# Reshaping a minibinder for 5-formyltetrahydrofolate cyclo-ligase

The target is 5-formyltetrahydrofolate cyclo-ligase from Erysipelothrix sp.

Target sequence: MDKLAIRKLMYERRENLKNRDVLDAVILEKAKNISAAHQTIALFYAFNHEVNTVPLISYLLEQGKTVACPVIKAGVMRFMKVESIQDFEMGHFNIMEPVSKIEIDPALFDLIWVPLLAFNNQCYRVGYGKGYYDRFLIQTKGLKVGLAYEVQFIDIAFEDEKDVACDFVVTEVRG

Starting minibinder: QVKLSEDEFEDLQDLLKEVTGLDYSDEDINEIFEKYGFKNFLELYNSIMKDDELVEELRREKRQ

A model of the two together, with the target as the first chain:
């Protein structure tokens, strides 16, 4: 099964997922607990049936954490500092992007929450196809944690030489 | 009229090449938006990923 087939499968699984709000509550409590030990955190703004990270962004800001969210400009993913959940606008790819012009150096992140469509036992990911996170993750030594629903698990070796594994994955079942 | 960035056009072109095997221009993509009434990048992208009948129709039309 190739990566395209895996992506199509996971689009179906996520779209058909029931009780998402209950699952999000479980996952986000785990994410809050893990985040407590870290200060400079990369975190995505959820779109397209991802685990709803919006309450987590608000929570981490309230806890005094340095939070940065991604923006893609000219094919490069950069992480821009966020100071309020109100400081986003609709950007490219119809993803909410931080309005901030303050980029956080990748080397400063001590925790990165990583989105994915699929993950395997070795914590490699299938993403949306452009390798943005694989290229970003080689620039940081922070803890790399996938954030997903358990239905996104697939026990297949799909990774190649350029893929970067997460340290582990958090779902409503694991992590 | 839907306006896309160069990065958005490139991502749709790459996806369409992957699912159809054919090369789509910026103009071809604009025609898809016009014909099918997609409102933004994400709506078209998700439809290509989920709707095999749409993909087959797009492939067939491109070959004409």
């Amino acid at each position: 099964m190739d990566k395209l087939a895996i992506r199509k499968l996971m689009y179906e699984r996520r779209e058909n997922l029931k009780n998402r709000d209950v699952l999000d509550a479980v996952i986000l409590e785990k994410a809050k607990n893990i985040s407590a030990a870290h200060q400079t955190i990369a975190l995505f703004y959820a779109f397209n049936h991802e685990v709803n990270t919006v309450p987590l962004i608000s929570y981490l800001l309230e806890q005094g954490k340095t939070v940065a969210c991604p923006v893609i400009k000219a094919g490069v993913m950069r992480f821009m500092k966020v100071e309020s959940i109100q400081d986003f606008e609709m950007g490219h790819f119809n993803i909410m992007e931080p309005v901030s012009k303050i980029e956080i150096d990748p080397a400063l992140f001590d925790l990165i929450w990583v989105p994915l469509l699929a993950f395997n036992n070795q914590c490699y990911r299938v993403g949306y196809g452009k390798g943005y996170y694989d290229r970003f993750l080689i620039q940081t030594k922070g803890l790399k944690v996938g954030l997903a629903y358990e239905v996104q698990f697939i026990d297949i070796a799909f990774e190649d030489e350029k893929d970067v594994a997460c340290d582990f994955v958090v779902t409503e079942v694991r992590g | 009229q839907v306006k896309l960035s160069e990065d958005e056009f490139e991502d749709l072109q790459d996806l369409l090449k992957e699912v159809t095997g054919l090369d789509y221009s910026d103009e071809d993509i604009n025609e898809i938006f016009e014909k099918y009434g997609f409102k933004n990048f994400l709506e078209l992208y998700n439809s290509i990923m989920k709707d095999d009948e749409l993909v087959e129709e797009l492939r067939r039309e491109k070959r004409q």

Every structure and binding outcome here comes from computation, and nothing has been measured.

## The first and third helices

The first variant makes the binder replacements Asp11Phe, Glu31Arg and Met49Leu, and its predicted affinity is higher. In the first helix, Phe11 gives up a salt bridge to target Lys130 but still lies against that lysine and Phe93, and now reaches Tyr128. In the third, Leu49 keeps target Tyr11 while losing Arg7 and Lys8. Position 31 stays clear of the target. A ring among aromatic neighbors plausibly explains the gain, though no replacement is isolated. All three are kept in the running best.

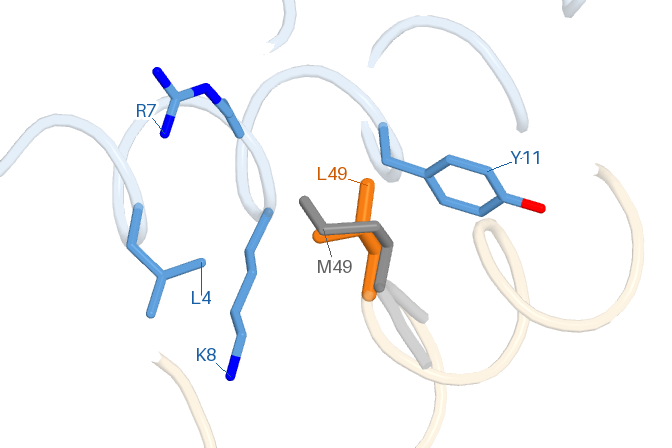
Met49Leu beside target Leu4, Arg7, Lys8 and Tyr11, with the old side chain gray, the new one orange and target residues blue. In every panel, a dashed line is a polar contact in that particular model; the discussion ignores those that don't recur across predictions.

With Asp7Tyr, Glu8Ile and Leu49Glu, the design ranks far worse. It has no reliable placement, so only the old contacts offer clues. Binder Asp7 had hydrogen-bonded to the backbone of target Ala74 and Gly75, a fit that bulky tyrosine is unlikely to copy. Binder Glu8 had rested against target His92 and Phe93, while Glu49 brings charge to a hydrophobic contact.

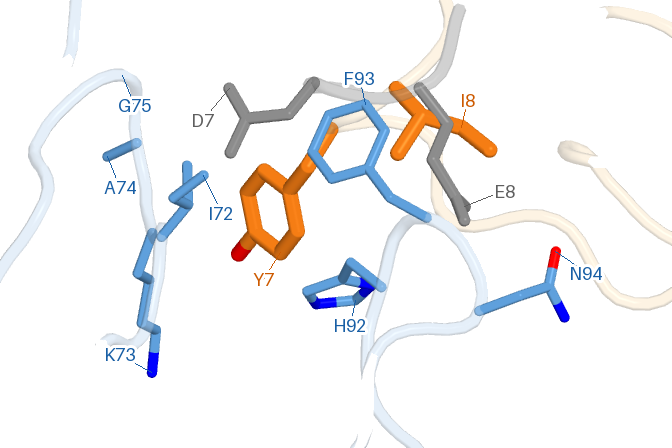
Asp7Tyr and Glu8Ile, laid onto the earlier pose, near target Ala74, Gly75, His92 and Phe93.

Predicted affinity is much lower for Glu10Lys, Glu18Gln and Phe41Met, and the binding mode becomes uncertain. Binder Phe41 had set its ring against target Phe93, which flexible methionine may do less well. The other replacements remove acids near target Lys130 and Leu4, and Lys10 could repel the lysine.

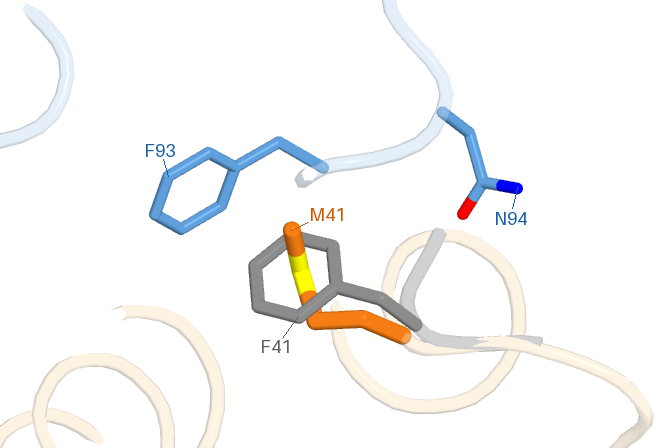
Phe41Met, overlaid on the earlier pose, with target Phe93 and Asn94.

## The loop around target Asn94

Glu8Val, Leu42Pro and Leu49Ile together rank far worse, with no dependable docking. Proline is the main suspect. Binder Leu42 had nestled against target Phe47, Asn48 and Asn94 and made a backbone hydrogen bond to Asn94, and proline has no amide hydrogen to donate. The valine and isoleucine cannot be judged separately here.

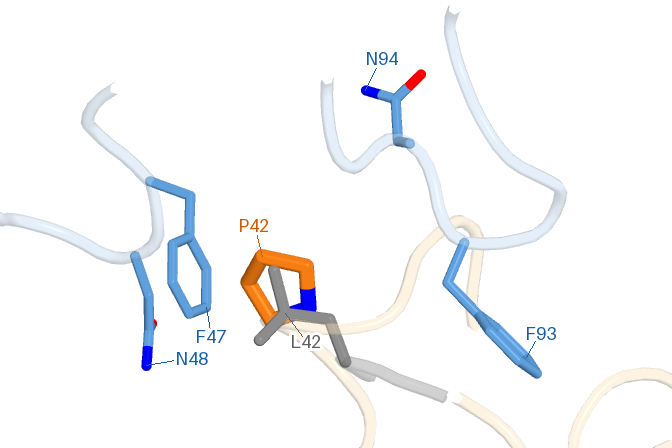
Leu42Pro among target Phe47, Asn48, Phe93 and Asn94.

Combining Glu8Arg, Phe41Leu, Leu42Trp and Lys50Arg also lowers predicted affinity sharply and leaves the complex ill defined. Binder residues 41 and 42 both held target Asn94 through their backbones, so shrinking one side chain and enlarging the next may unseat the pair. Arg8 reverses a charge, whereas Arg50 preserves one.

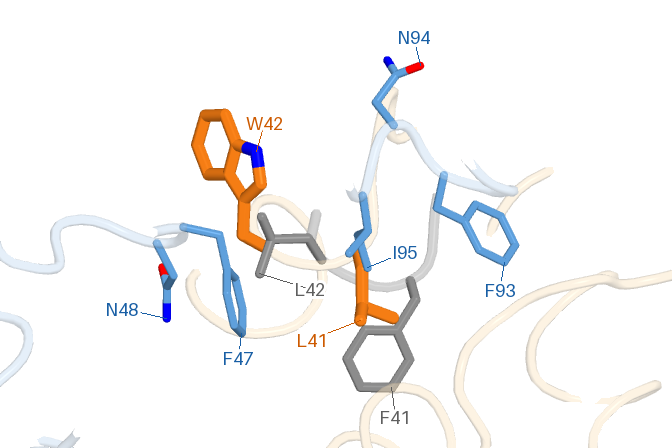
Leu42Trp and Phe41Leu with target Phe47, Asn48, Phe93 and Asn94.

The variant carrying Glu10Ile, Phe41Leu, Tyr45Ile and Lys50Glu ranks far worse. Its position is unsettled, but it removes the binder rings that met target Phe93 and Tyr128. It also turns the Lys50 salt bridge with target Glu15 into a likely repulsion. Position 10 had only grazed the target.

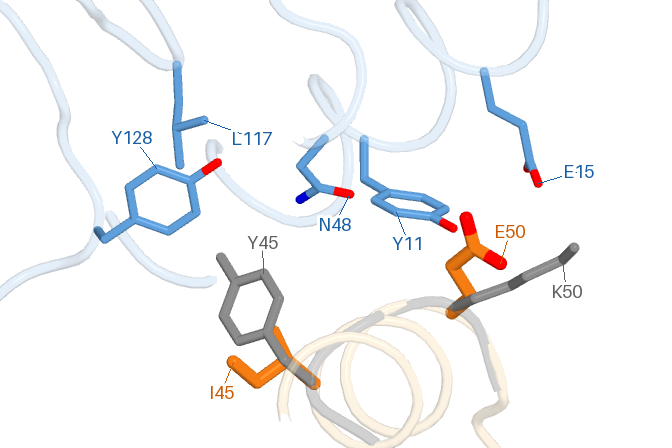
Lys50Glu and Tyr45Ile, placed on the earlier pose, near target Tyr11, Glu15 and Tyr128.

## Along the first helix

Asp7Ser, Asp14Asn, Glu18Phe and Leu42Ile bring a large drop in predicted affinity, and no trustworthy pose. The binder loses the carboxylate that gripped the target's Ala74–Gly75 backbone, the Asp14 salt bridge to target Lys130, and the acid beside target Leu4. Isoleucine's early branch may also fit poorly where Leu42 sat.

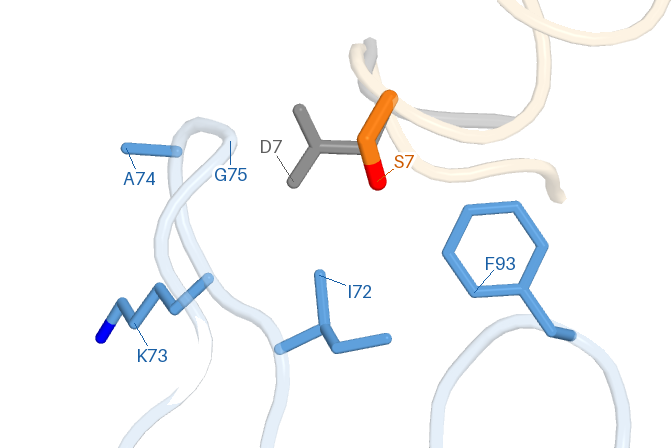
Asp7Ser, superimposed on the earlier pose, beside target Ala74, Gly75 and Phe93.

Leu15Phe, Val19Ala and Glu34Lys give a variant that ranks better. Binder Phe15 reaches target Leu4, which the leucine had not steadily touched, while the smaller Ala19 largely withdraws from it. Position 34 stays out of the interface, and binder Leu49 picks up target Arg7 and Lys8. Trading bulk between positions 19 and 15 may seat the helices more snugly, though the cause is not isolated. This becomes the running best.

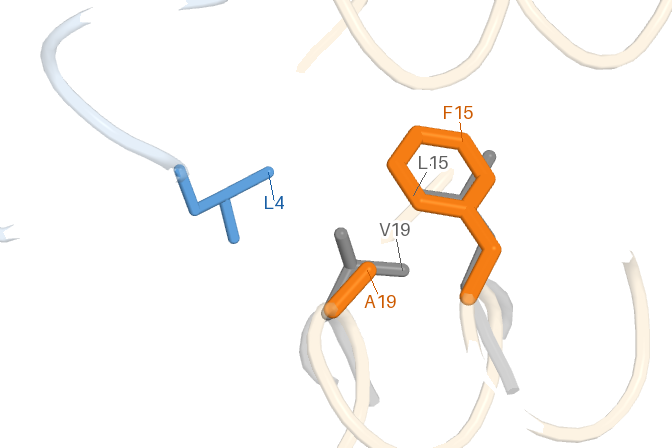
Val19Ala and Leu15Phe next to target Leu4.

## The binder's ends and the interface rim

Predicted affinity is about the same after Gln1Asp, Phe9Val and Arg63Gln. None of these binder positions has a lasting contact with the target before or after, which fits the result. The replacements are not kept.

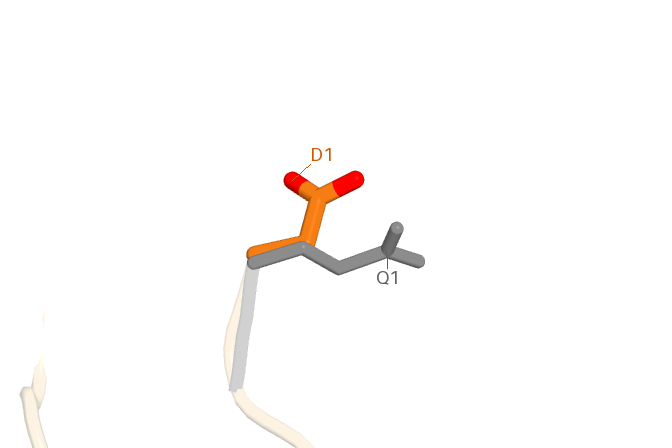
Gln1Asp, with no target residue near enough to draw.

Glu8Met, Glu18Lys and Ile48Met rank far worse, and the binder finds no convincing position. In the running best, Glu18 forms a salt bridge with target Arg7, so lysine would put like charges together. Met8 changes the contact with target His92 and Phe93, while binder Ile48 had only skimmed target Lys8.

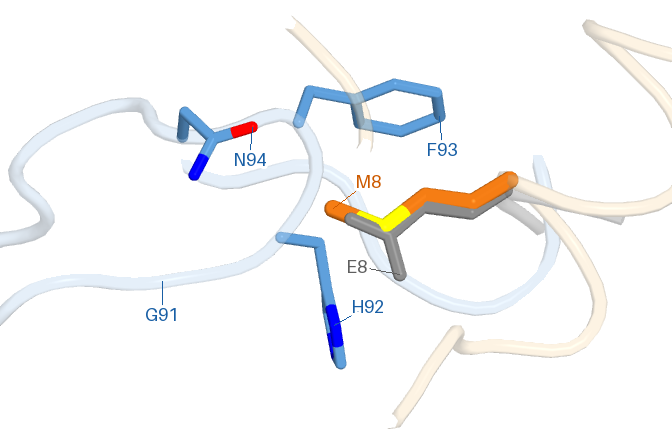
Glu8Met, laid onto the earlier pose, near target His92, Phe93 and Asn94.

Glu10Asp, Ser25Thr and Tyr45His leave the ranking essentially level. Binder His45 still leans on target Tyr128, suggesting that a smaller ring can serve. Asp10 brushes target Lys130 as glutamate did, and position 25 remains out of contact. Binder Asp7 gains target Lys73 while Phe15 loses target Leu4. The running best stands.

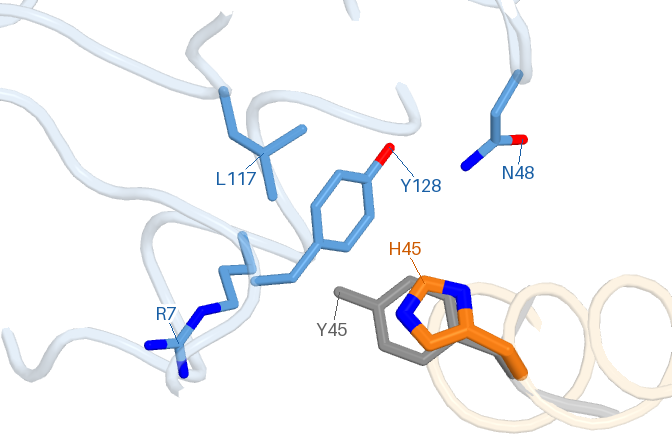
Tyr45His with target Arg7, Asn48, Leu117 and Tyr128.

## Facing target Phe93 and Lys130

For Asp7Tyr, Glu10His, Glu18Lys and Leu49Phe, predicted affinity falls a long way and the placement is unreliable. The binder again loses both the acid at the target's Ala74–Gly75 backbone and the one paired with target Arg7. Phe49 may also crowd the space leucine filled against target Arg7, Lys8 and Tyr11.

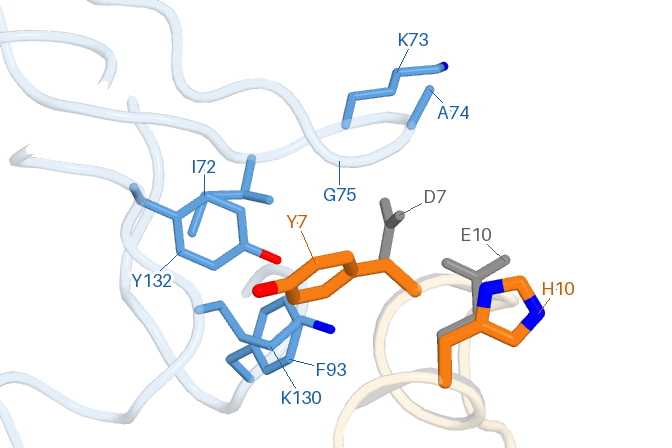
Asp7Tyr and Glu10His, overlaid on the earlier pose, near target Ala74, Gly75, Phe93 and Lys130.

Ser5Asp, Glu8Asn, Phe11Glu and Phe41Met rank far worse. Here the new contacts can be read. Binder Glu11 stays by target Lys130 and hydrogen-bonds to Tyr132, but loses Phe93 and Tyr128. Asn8 hydrogen-bonds to target His92 while letting go of Phe93, and Asp5 drops serine's contact with His92. Met41 still touches Phe93, yet binder residues 41 and 42 both lose their backbone bonds to target Asn94. The new polar contacts apparently cannot repay these losses.

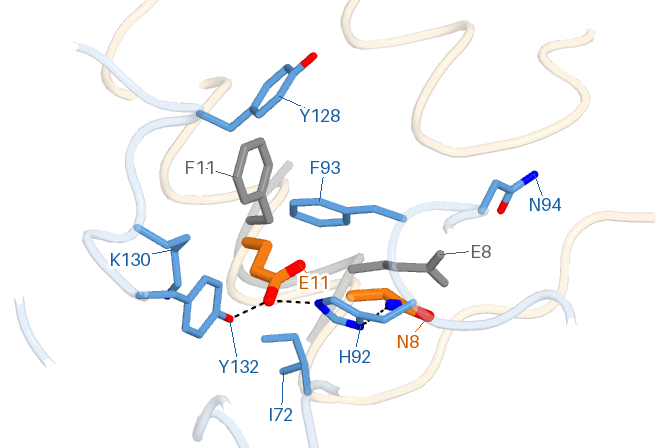
Phe11Glu and Glu8Asn with target His92, Phe93, Tyr128, Lys130 and Tyr132.

Predicted affinity is far lower with Glu8Tyr, Phe15Tyr, Ala19Glu and Asn46Phe, and the pose is in doubt. Binder Phe46 cannot make asparagine's hydrogen bond to target Asn48. Tyr15 and Glu19 add polar groups by the hydrophobic target Leu4, and Tyr8 may be too large for its site.

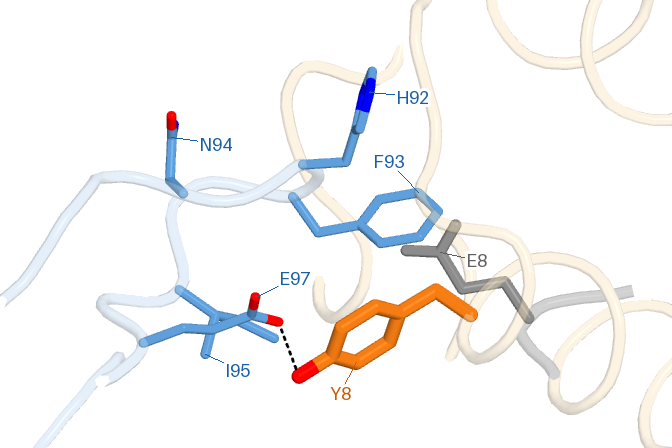
Glu8Tyr near target His92, Phe93 and Asn94.

The set Asp7Pro, Glu8Arg and Leu42Pro ranks much worse and lacks a credible docked position. The prolines probably disturb both places where the binder hydrogen-bonds to target loops, at Ala74–Gly75 and at Asn94. They may also distort their helices, which obscures any effect of Arg8.

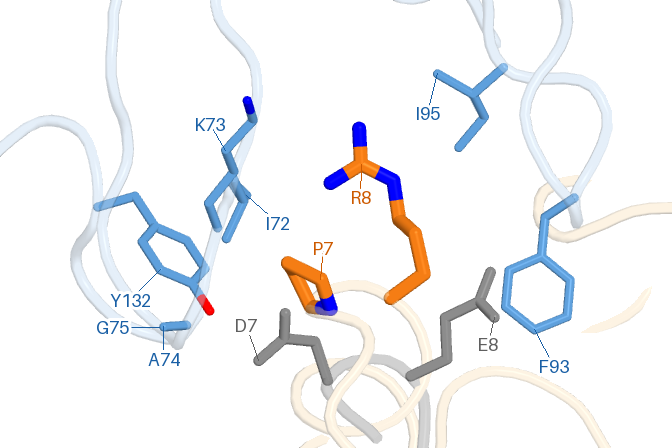
Asp7Pro and Glu8Arg beside target Ala74, Gly75 and Phe93.

Glu8Asn, Phe15Asp, Phe41Leu and Tyr45Phe cut predicted affinity steeply, again without a well-defined complex. Binder Asp15 places a charge where a ring met target Leu4, and positions 8 and 41 both shrink beside target Phe93. Phe45 keeps a ring for target Tyr128 and seems the mildest change.

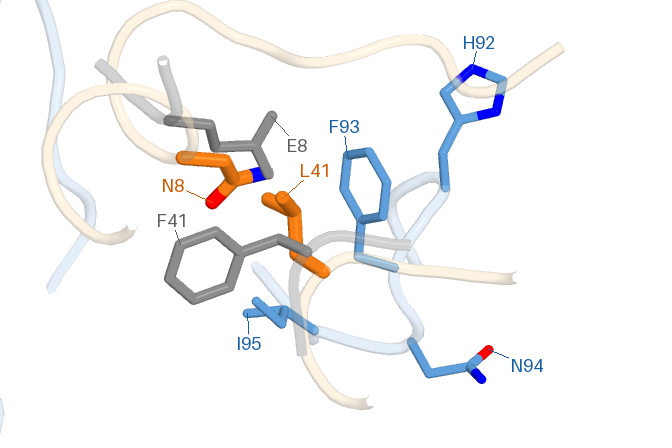
Glu8Asn and Phe41Leu with target His92, Phe93, Asn94 and Ile95.

With Glu8Val, Glu10Asp, Ile32Val and Glu61Asp, predicted affinity is higher. Binder Val8 gives up the hydrogen bond to the backbone of target Phe93 but stays against His92 and Phe93. Asp10 still only grazes target Lys130, and positions 32 and 61 lie outside the interface. Binder Asp7 adds target Ile72 and Lys73, and Phe11 adds Gly129, although Phe15 leaves Leu4.

A compact hydrophobic residue may let this helix settle closer, but the credit is shared. The earlier loss with Glu8Val probably came from its companions, particularly Leu42Pro. All four replacements are kept.

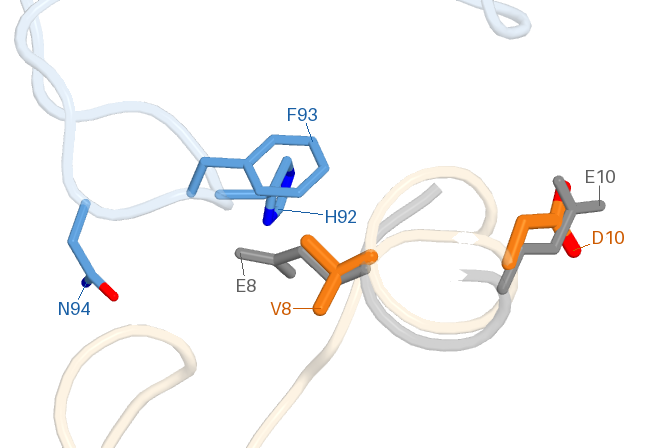
Glu8Val and Glu10Asp, with target His92, Phe93 and Asn94.

## The whole interface

This last variant is the overall best. It ranks far better than the start, and its interface is predicted with confidence.

Final sequence: QVKLSEDVFDFLQDFLKEATGLDYSDEDINRVFKKYGFKNFLELYNSILKDDELVEELRRDKRQ

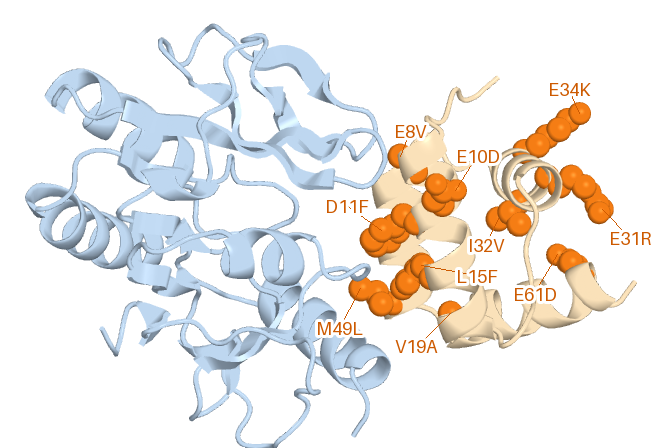
The final complex, with the target pale blue, the binder pale orange and side chains that differ from the start as orange spheres.

The predictions favor hydrophobic cover around target Phe93, supplied by binder Val8, Phe11 and Phe41. Binder Leu42 fits by target Phe47 and Asn48, and shares the backbone grip on Asn94 with Phe41. A ring at binder position 45, tyrosine or histidine, suits target Tyr128, and leucine at 49 suits target Arg7, Lys8 and Tyr11.

Around that core, they favor precisely placed polar groups. Binder Asp7 holds the target's Ala74–Gly75 backbone and Asn46 bonds to target Asn48, while Asp14, Glu18 and Asp52 pair with target Lys130, Arg7 and Lys8, respectively.

Every variant that replaced binder Asp7, Glu18, Phe41 or Leu42 ranked far worse, though always with other changes alongside. The predictions argue for keeping those residues, and for avoiding proline at 7 or 42, an acid at 11, and charges that repel their target neighbors.